Designing a minibinder against a Bacillota BON domain-containing protein

Target sequence (possibly one domain of the protein): MAKAKNEEVKKEKLKNKVEKALAQDKELSKSYDINVDVIDGDVHLSGIVDTLADKNRAERLVRSVPEVQYLDNDLTISTDGAITDKGVEFEVSEELQADPRVNTKHIGAKSSRGKVFLVGHSDDPEEIKAAQEAASRARGVKEVISQVKPVKQDPESYLFHSQVRNDQEETDAHE

Starting binder, 81 residues: MKDEYKKFLKLSIAYKLKMRKADSISTMLRLVKKYRKELEKLFKEVNATDEFKKFARSSVDWTEKRYKRRFLKREKKEKKQ

Structure prediction before any mutation:
């Protein structure tokens, strides 16, 4: 009995700390009703938010509480206002172009049912991270998967171009 | 992307950035009003199809709802009581 009471007090203290951390973020707390439960020592989030970015922001705030070991983030992303894959791609393009850390000549996006695939090339992990963050802010995005690949610079390819006119015949097709 | 969509993209980026930084409901309402006015000017400029108008207005409606919400939640809770 004393053990069960102490566990209930610990559970309530952790819940209160998590709720306080979320409440300090005025955009989340003013916009959403995020529910916090402690279940078998795990923190569980539930509710509805507008964007993947808001879901991820809530997760980061909760993980910043030192006592949180495990987090089950069941926040769902609102389906208000149906949007097509083309619409999601537009909204992602908007967020990518609005972010100065992202060069949209190298990175673009494809969408399938709210799953967004970032495509293109970059050697800069901070640019790739920024692109994922930007895409997560877009309307209709439920998941972001990076398929951005390293920029390939092949010295043999450069030497091949300088040694063989086949690339000029093939390059005429590339012009 | 078609030219009218590129023009809307530039317009929407400009207003989203301003709306994200807005610090009051009064500023937000002025931005939304101006955004919608500029959108209607764009429709005339590009001889917008009904399809493009519907898409663009839906985008603006969602943006307005999202960025206004942080100013309106307290009032909503008070009305429930």
């Amino acid at each position: 009995m004393a053990k069960a009471k102490n566990e209930e007090v610990k559970k309530e203290k952790l819940k209160n700390k998590v709720e306080k951390a979320l409440a300090q973020d005025k955009e989340l707390s003013k916009s959403y009703d995020i529910n916090v439960d402690v279940i078998d020592g795990d923190v569980h989030l539930s509710g509805i938010v507008d964007t993947l970015a808001d879901k991820n922001r809530a997760e980061r705030l909760v993980r910043s509480v030192p006592e949180v070991q495990y987090l089950d983030n069941d926040l769902t992303i609102s389906t208000d206002g149906a949007i097509t894959d083309k619409g999601v791609e537009f909204e992602v393009s908007e967020e990518l172009q609005a972010d100065p850390r992202v060069n949209t000549k190298h990175i673009g996006a494809k969408s399938s049912r709210g799953k967004v695939f970032l495509v293109g090339h970059s050697d800069d992990p901070e640019e790739i991270k920024a692109a994922q963050e930007a895409a997560s802010r877009a309307r209709g995005v439920k998941e972001v998967i990076s398929q951005v690949k390293p920029v390939k610079q092949d010295p043999e390819s450069y030497l091949f171009h300088s040694q063989v006119r086949n690339d000029q015949e093939e390059t005429d097709a590339h012009e | 992307m078609k030219d009218e969509y590129k023009k809307f993209l530039k317009l929407s980026i400009a207003y989203k950035l301003k709306m994200r930084k807005a610090d009051s409901i009064s500023t937000m309402l002025r931005l939304v009003k101006k955004y919608r006015k500029e959108l209607e000017k764009l429709f005339k400029e590009v001889n917008a199809t009904d399809e493009f108008k519907k898409f663009a207005r839906s985008s603006v409606d969602w943006t307005e709802k999202r960025y206004k919400r942080r100013f309106l939640k307290r009032e909503k809770k008070e009305k429930k009581q």

The site combined a helical face of the target, running from Gly87 to Ala98, with a polar patch that included Tyr32, Asp50, Asp80 and Arg139. The binder's helix 1 lay against the helical face, while its helix 3 reached from there across the patch. All structures and binding effects described here were computed, not measured.

1. The first variant changed binder threonine 63 to asparagine, at a helix 3 position with no steady hold on the target. By the model's reckoning, it was as good a binder as the parent sequence, here the starting design, and the edit was not kept. Asn63 made no lasting contact either, which probably explains the indifference.

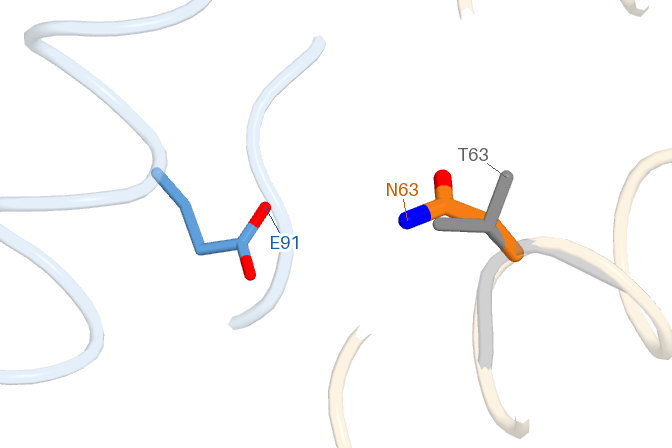
Threonine 63 to asparagine near target Glu91, with the old side chain gray, the new one orange and target residues blue, as in all the close-ups. The close-ups each come from a single predicted structure, whose polar contacts are dashed; the discussion ignores those that don't recur across predictions.

2. Changing isoleucine 13 to valine shortened a helix 1 side chain that rested on target Glu94, Gln97 and Ala98. This yielded a binder predicted to grip more firmly, and it became the parent sequence. Val13 kept the same partners, but the pose shifted: binder Leu9 reached target Ser93, and binder Leu17 and Arg20 reached target Ala98, although binder Lys65 and Arg69 lost salt bridges. The smaller side chain may have let helix 1 settle closer.

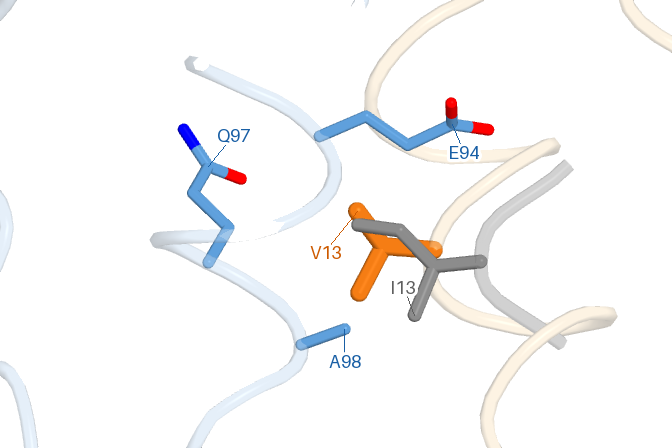
Isoleucine 13 to valine, with target Glu94, Gln97 and Ala98.

3. Two helix 1 edits came together, serine 12 to methionine and valine 13 to leucine. Ser12 had hydrogen-bonded to target Glu94, and Val13 had lain against target Glu94, Gln97 and Ala98. Set against the parent sequence, the variant's computed binding was indistinguishable, and neither edit was retained. Met12 traded the hydrogen bond for packing on target Phe90 and Glu94, and Leu13 kept valine's partners, while binder Leu17 and Arg20 let go of target Ala98. Gains and losses may have cancelled.

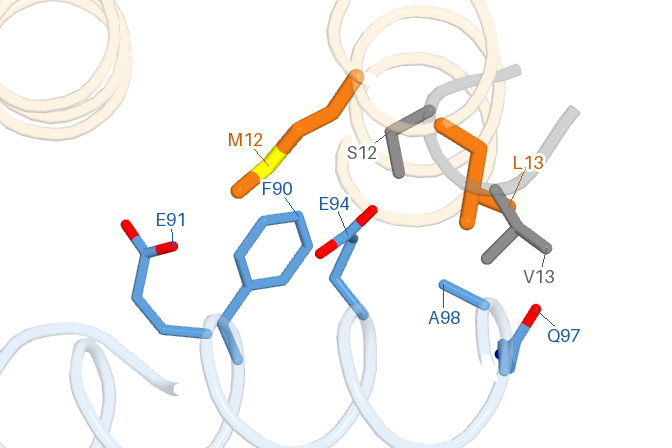
Serine 12 to methionine and valine 13 to leucine, with target Phe90, Glu91, Glu94, Gln97 and Ala98.

4. Serine 12 to alanine was paired with arginine 66 to histidine. Ser12 had bonded to target Glu94, while Arg66, on helix 3, had hydrogen-bonded to target Tyr32 and Thr51 and formed salt bridges with Asp50 and Asp54. The pair produced tighter predicted binding, and both edits entered the parent sequence. Ala12 still touched target Glu94, His66 packed against and hydrogen-bonded to target Asp50, and binder Lys65 switched from target Asp50 back to Asp80. Alanine's preference for helices or histidine's compact fit could have helped, but the credit cannot be divided.

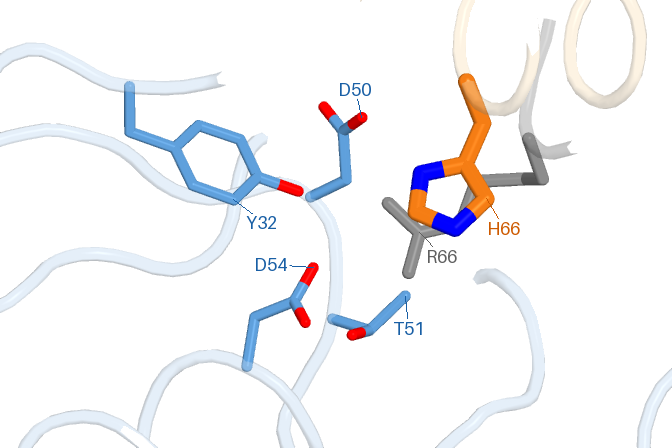
Arginine 66 to histidine, with target Tyr32, Asp50, Thr51 and Asp54.

5. The next variant combined phenylalanine 8 to glutamate with arginine 70 to asparagine. Phe8, on helix 1, had packed against target Phe90, whereas Arg70, on helix 3, only grazed target Lys30 and Ser31. The model made it a far weaker binder than the parent sequence, which stayed in place. Glu8 still met target Phe90 but brought a negative charge close to Glu94, and Asn70 lay against target Lys30. Losing an aromatic pairing while adding repulsion seems the likelier cause, though neither edit was tested alone.

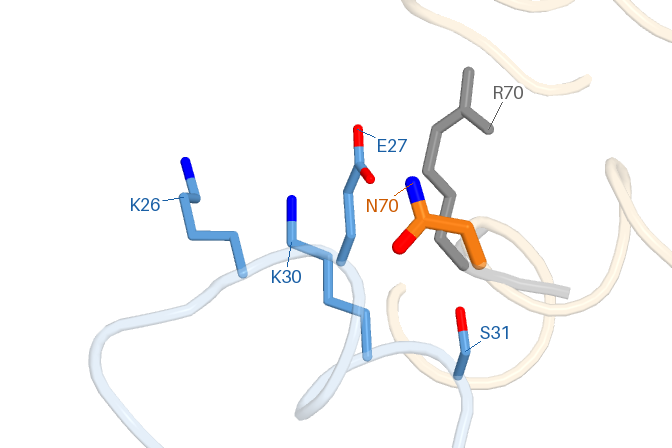
Arginine 70 to asparagine, with target Lys26, Glu27, Lys30 and Ser31.

6. Changing lysine 65 to isoleucine replaced the helix 3 residue that formed a salt bridge with target Asp80. The resulting binder was expected to grip much less firmly and was set aside. Ile65 found no steady partner, and the pose moved, separating binder Tyr5, Ser58 and Ser59 from target Phe90, Arg139 and Glu91, respectively. The lysine's charge probably helped hold this arrangement.

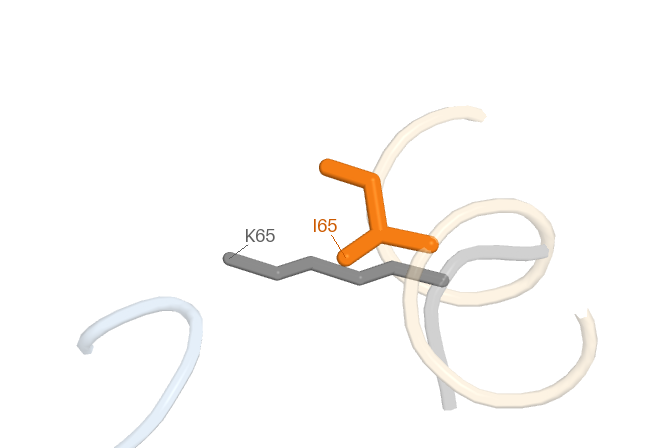
Lysine 65 to isoleucine, with the old binder laid onto the new pose and no target residue close enough to draw.

7. Lysine 16 to valine came with arginine 69 to glutamine. Lys16, on helix 1, had formed salt bridges with target Glu94 and Glu95; Arg69, on helix 3, had done so with target Asp50 while leaning on Ser31 and Tyr32. Predicted binding was far inferior to that of the parent sequence, and both edits were dropped. Val16 packed on target Glu94 and Ala98, and Gln69 hydrogen-bonded to target Ser31. Neither could neutralize an acid, a plausible cost on this surface, although their separate shares are unknown.

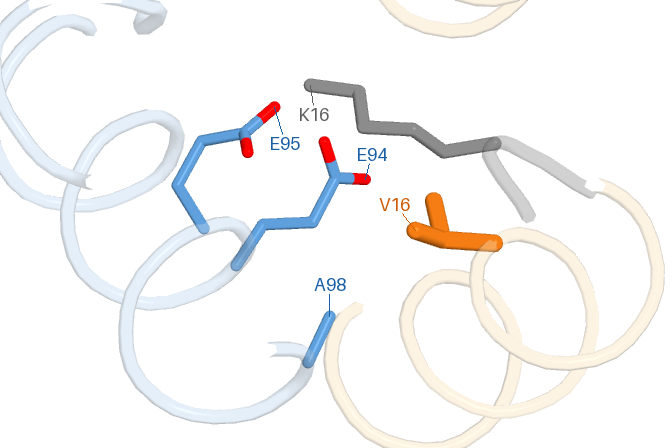
Lysine 16 to valine, with target Glu94, Glu95 and Ala98.

8. Serine 58 to alanine removed a hydroxyl from a helix 3 residue that hydrogen-bonded to target Arg139 through both side chain and backbone. It produced much looser modelled binding, so the serine stayed. Ala58 had no steady contact, and in the shifted pose binder Ser59 left target Glu91 and binder Trp62 left target Thr51. The hydroxyl apparently helped fix helix 3 in position.

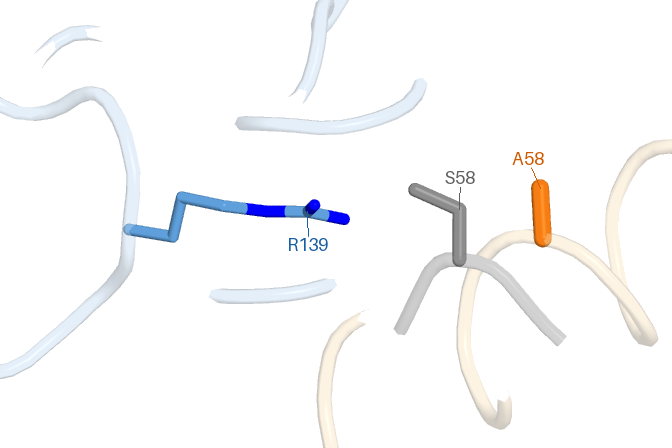
Serine 58 to alanine, with target Arg139.

9. The edit phenylalanine 55 to isoleucine altered a helix 3 residue lying over target Gly87 and Phe90. By the model's reckoning, this was a weaker binder than the parent sequence, and it was not kept. Ile55 made no lasting contact. Glycine leaves an open spot on a helix, which a flat ring could presumably cover better than a shorter, branched side chain.

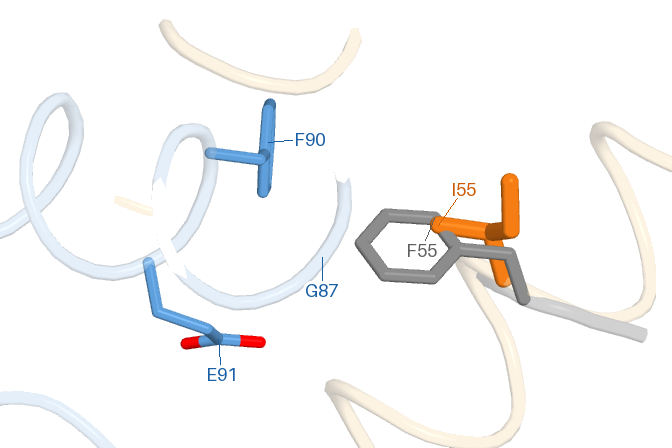
Phenylalanine 55 to isoleucine, with target Gly87, Phe90 and Glu91.

10. Changing arginine 70 to alanine trimmed a side chain that only brushed target Lys30 and Ser31. The binder was predicted to grip just as firmly, and the parent sequence was unchanged. Ala70 was equally marginal. The arginine thus seemed dispensable, strengthening the suspicion that Glu8 caused the loss in variant 5.

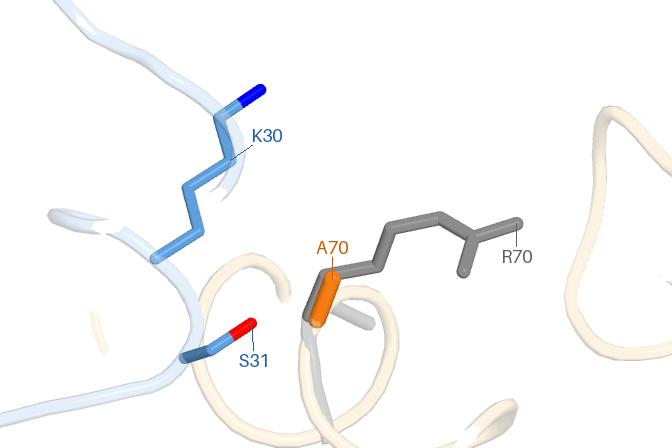
Arginine 70 to alanine, with target Lys30 and Ser31.

11. Lysine 73 to glycine removed a side chain late in helix 3 that hydrogen-bonded to the backbone of target Ser29 and Tyr32, packed on Lys30 and Ser31, and paired with Asp33. Computed binding could not be told apart from that of the parent sequence, which was retained. Gly73 hardly reached target Lys30, though binder Arg69 and Arg70 picked up packing nearby. The lysine's contacts, however extensive, may have been worth little at this edge of the site.

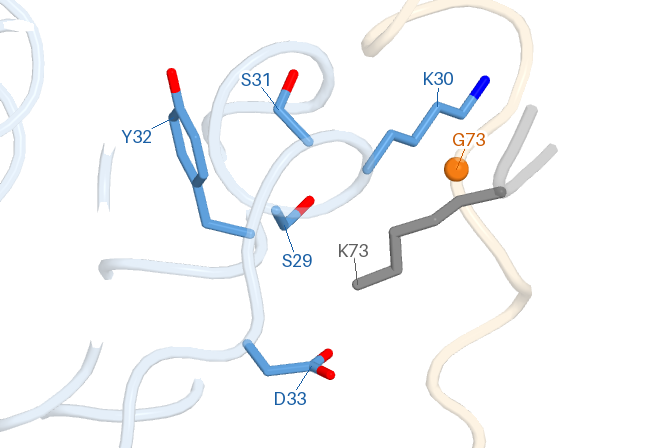
Lysine 73 to glycine, with target Ser29, Lys30, Ser31, Tyr32 and Asp33.

12. Tryptophan 62 to phenylalanine reduced the helix 3 ring that rested on target Asp50, Thr51 and Arg139. It gave looser predicted binding and was discarded. In a shifted pose, Phe62 stayed with target Arg139 but otherwise lay against Thr79, Asp80, Gly81 and Ile83, while binder Ser58 and Ser59 lost their hydrogen bonds. The broader indole was probably needed to span the original position.

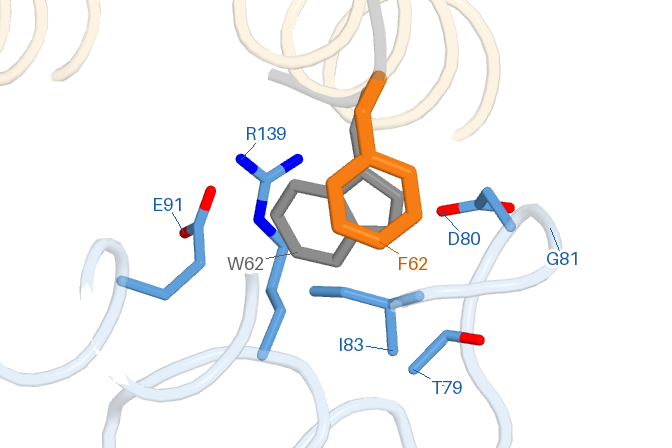
Tryptophan 62 to phenylalanine, with the old binder laid onto the new pose, beside target Thr79, Asp80, Gly81, Ile83, Glu91 and Arg139.

13. Arginine 69 to lysine and lysine 73 to arginine exchanged two basic residues. Arg69 had paired with target Asp50, and Lys73 had engaged the target from Ser29 to Asp33. The model judged the variant a weaker binder than the parent sequence, so neither edit survived. Lys69 turned to target Asp80, Arg73 took over target Asp50, and the pose shifted, again breaking the bonds from binder Ser58 and Ser59. Preserving charge was apparently not enough, though either edit could have been responsible.

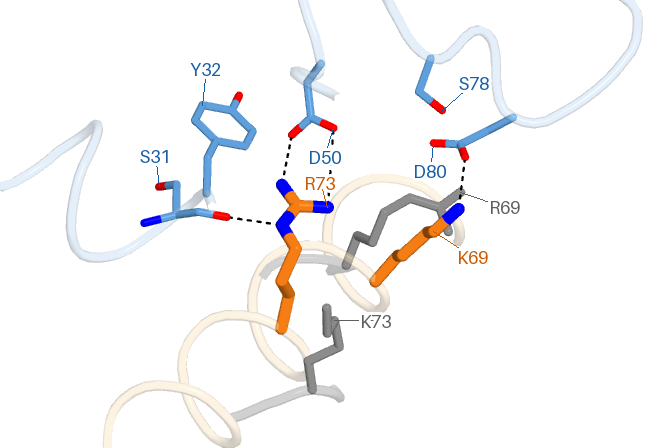
Arginine 69 to lysine and lysine 73 to arginine, with the old binder laid onto the new pose, beside target Ser31, Tyr32, Asp50, Ser78 and Asp80.

14. Lysine 65 to leucine was combined with arginine 70 to lysine. Lys65 had paired with target Asp80, and Arg70 had skimmed target Lys30 and Ser31. This yielded a binder expected to grip far less firmly, and the parent sequence stood. Neither new residue held the target, and the pose moved with the same losses as in variant 6. Since position 70 had tolerated alanine, the missing charge at 65 was the likelier cause.

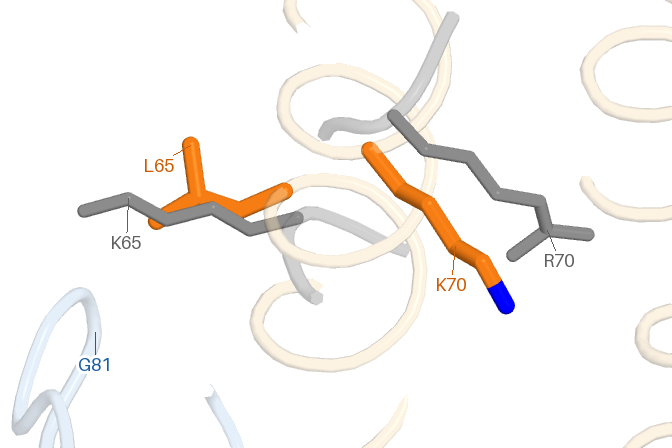
Lysine 65 to leucine and arginine 70 to lysine, with the old binder laid onto the new pose, near target Gly81.

15. Phenylalanine 8 to tyrosine accompanied alanine 12 to glycine, at helix 1 positions that packed on target Phe90 and Glu94, respectively. Against the parent sequence, modelled binding was inferior, and the edits were not adopted. Tyr8 still met target Phe90, but Gly12 scarcely reached target Glu94. Glycine may have loosened the helix and its packing, although a cost from the tyrosine hydroxyl cannot be excluded.

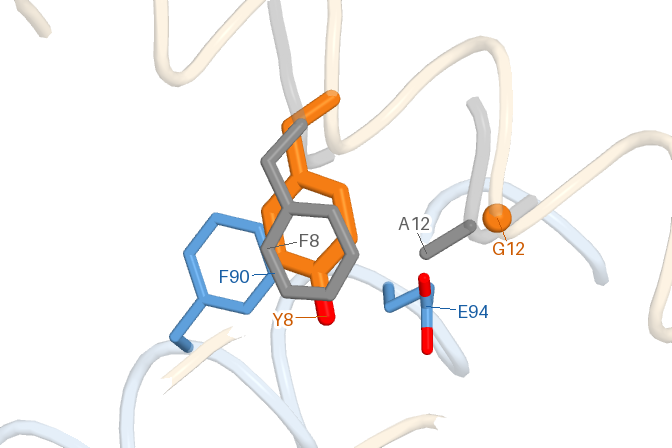
Phenylalanine 8 to tyrosine and alanine 12 to glycine, with target Phe90 and Glu94.

The best design was variant 4, carrying serine 12 to alanine, isoleucine 13 to valine and arginine 66 to histidine. Its interface was modelled with confidence, and its predicted binding was far better than that of the starting design.

Final binder: MKDEYKKFLKLAVAYKLKMRKADSISTMLRLVKKYRKELEKLFKEVNATDEFKKFARSSVDWTEKHYKRRFLKREKKEKKQ

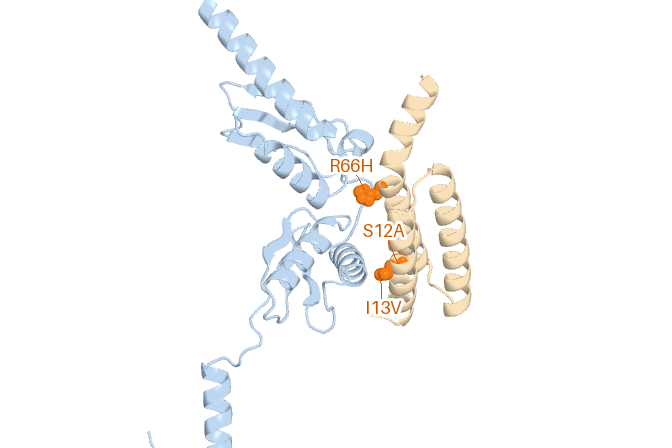
The final complex, with the target pale blue, the binder pale orange and the side chains that differ from the start as orange spheres.

Overall, the predictions favored phenylalanines at binder positions 8 and 55 against target Phe90, and compact residues along helix 1: valine at 13 and, less certainly, alanine at 12. On helix 3 they favored Ser58 bonded to target Arg139, the large ring of Trp62, and Lys65 facing target Asp80. Binder Lys16 beside target Glu94 and Glu95, and binder His66 and Arg69 beside target Asp50, also looked suitable, though these were only tested in paired edits. Binder positions 63, 70 and 73 each tolerated a single edit. The predictions argued against hydrophobic replacements for the lysines at 16 and 65, losing the hydroxyl at 58, smaller side chains at 55 or 62 and, more tentatively, an acid at 8 or glycine at 12.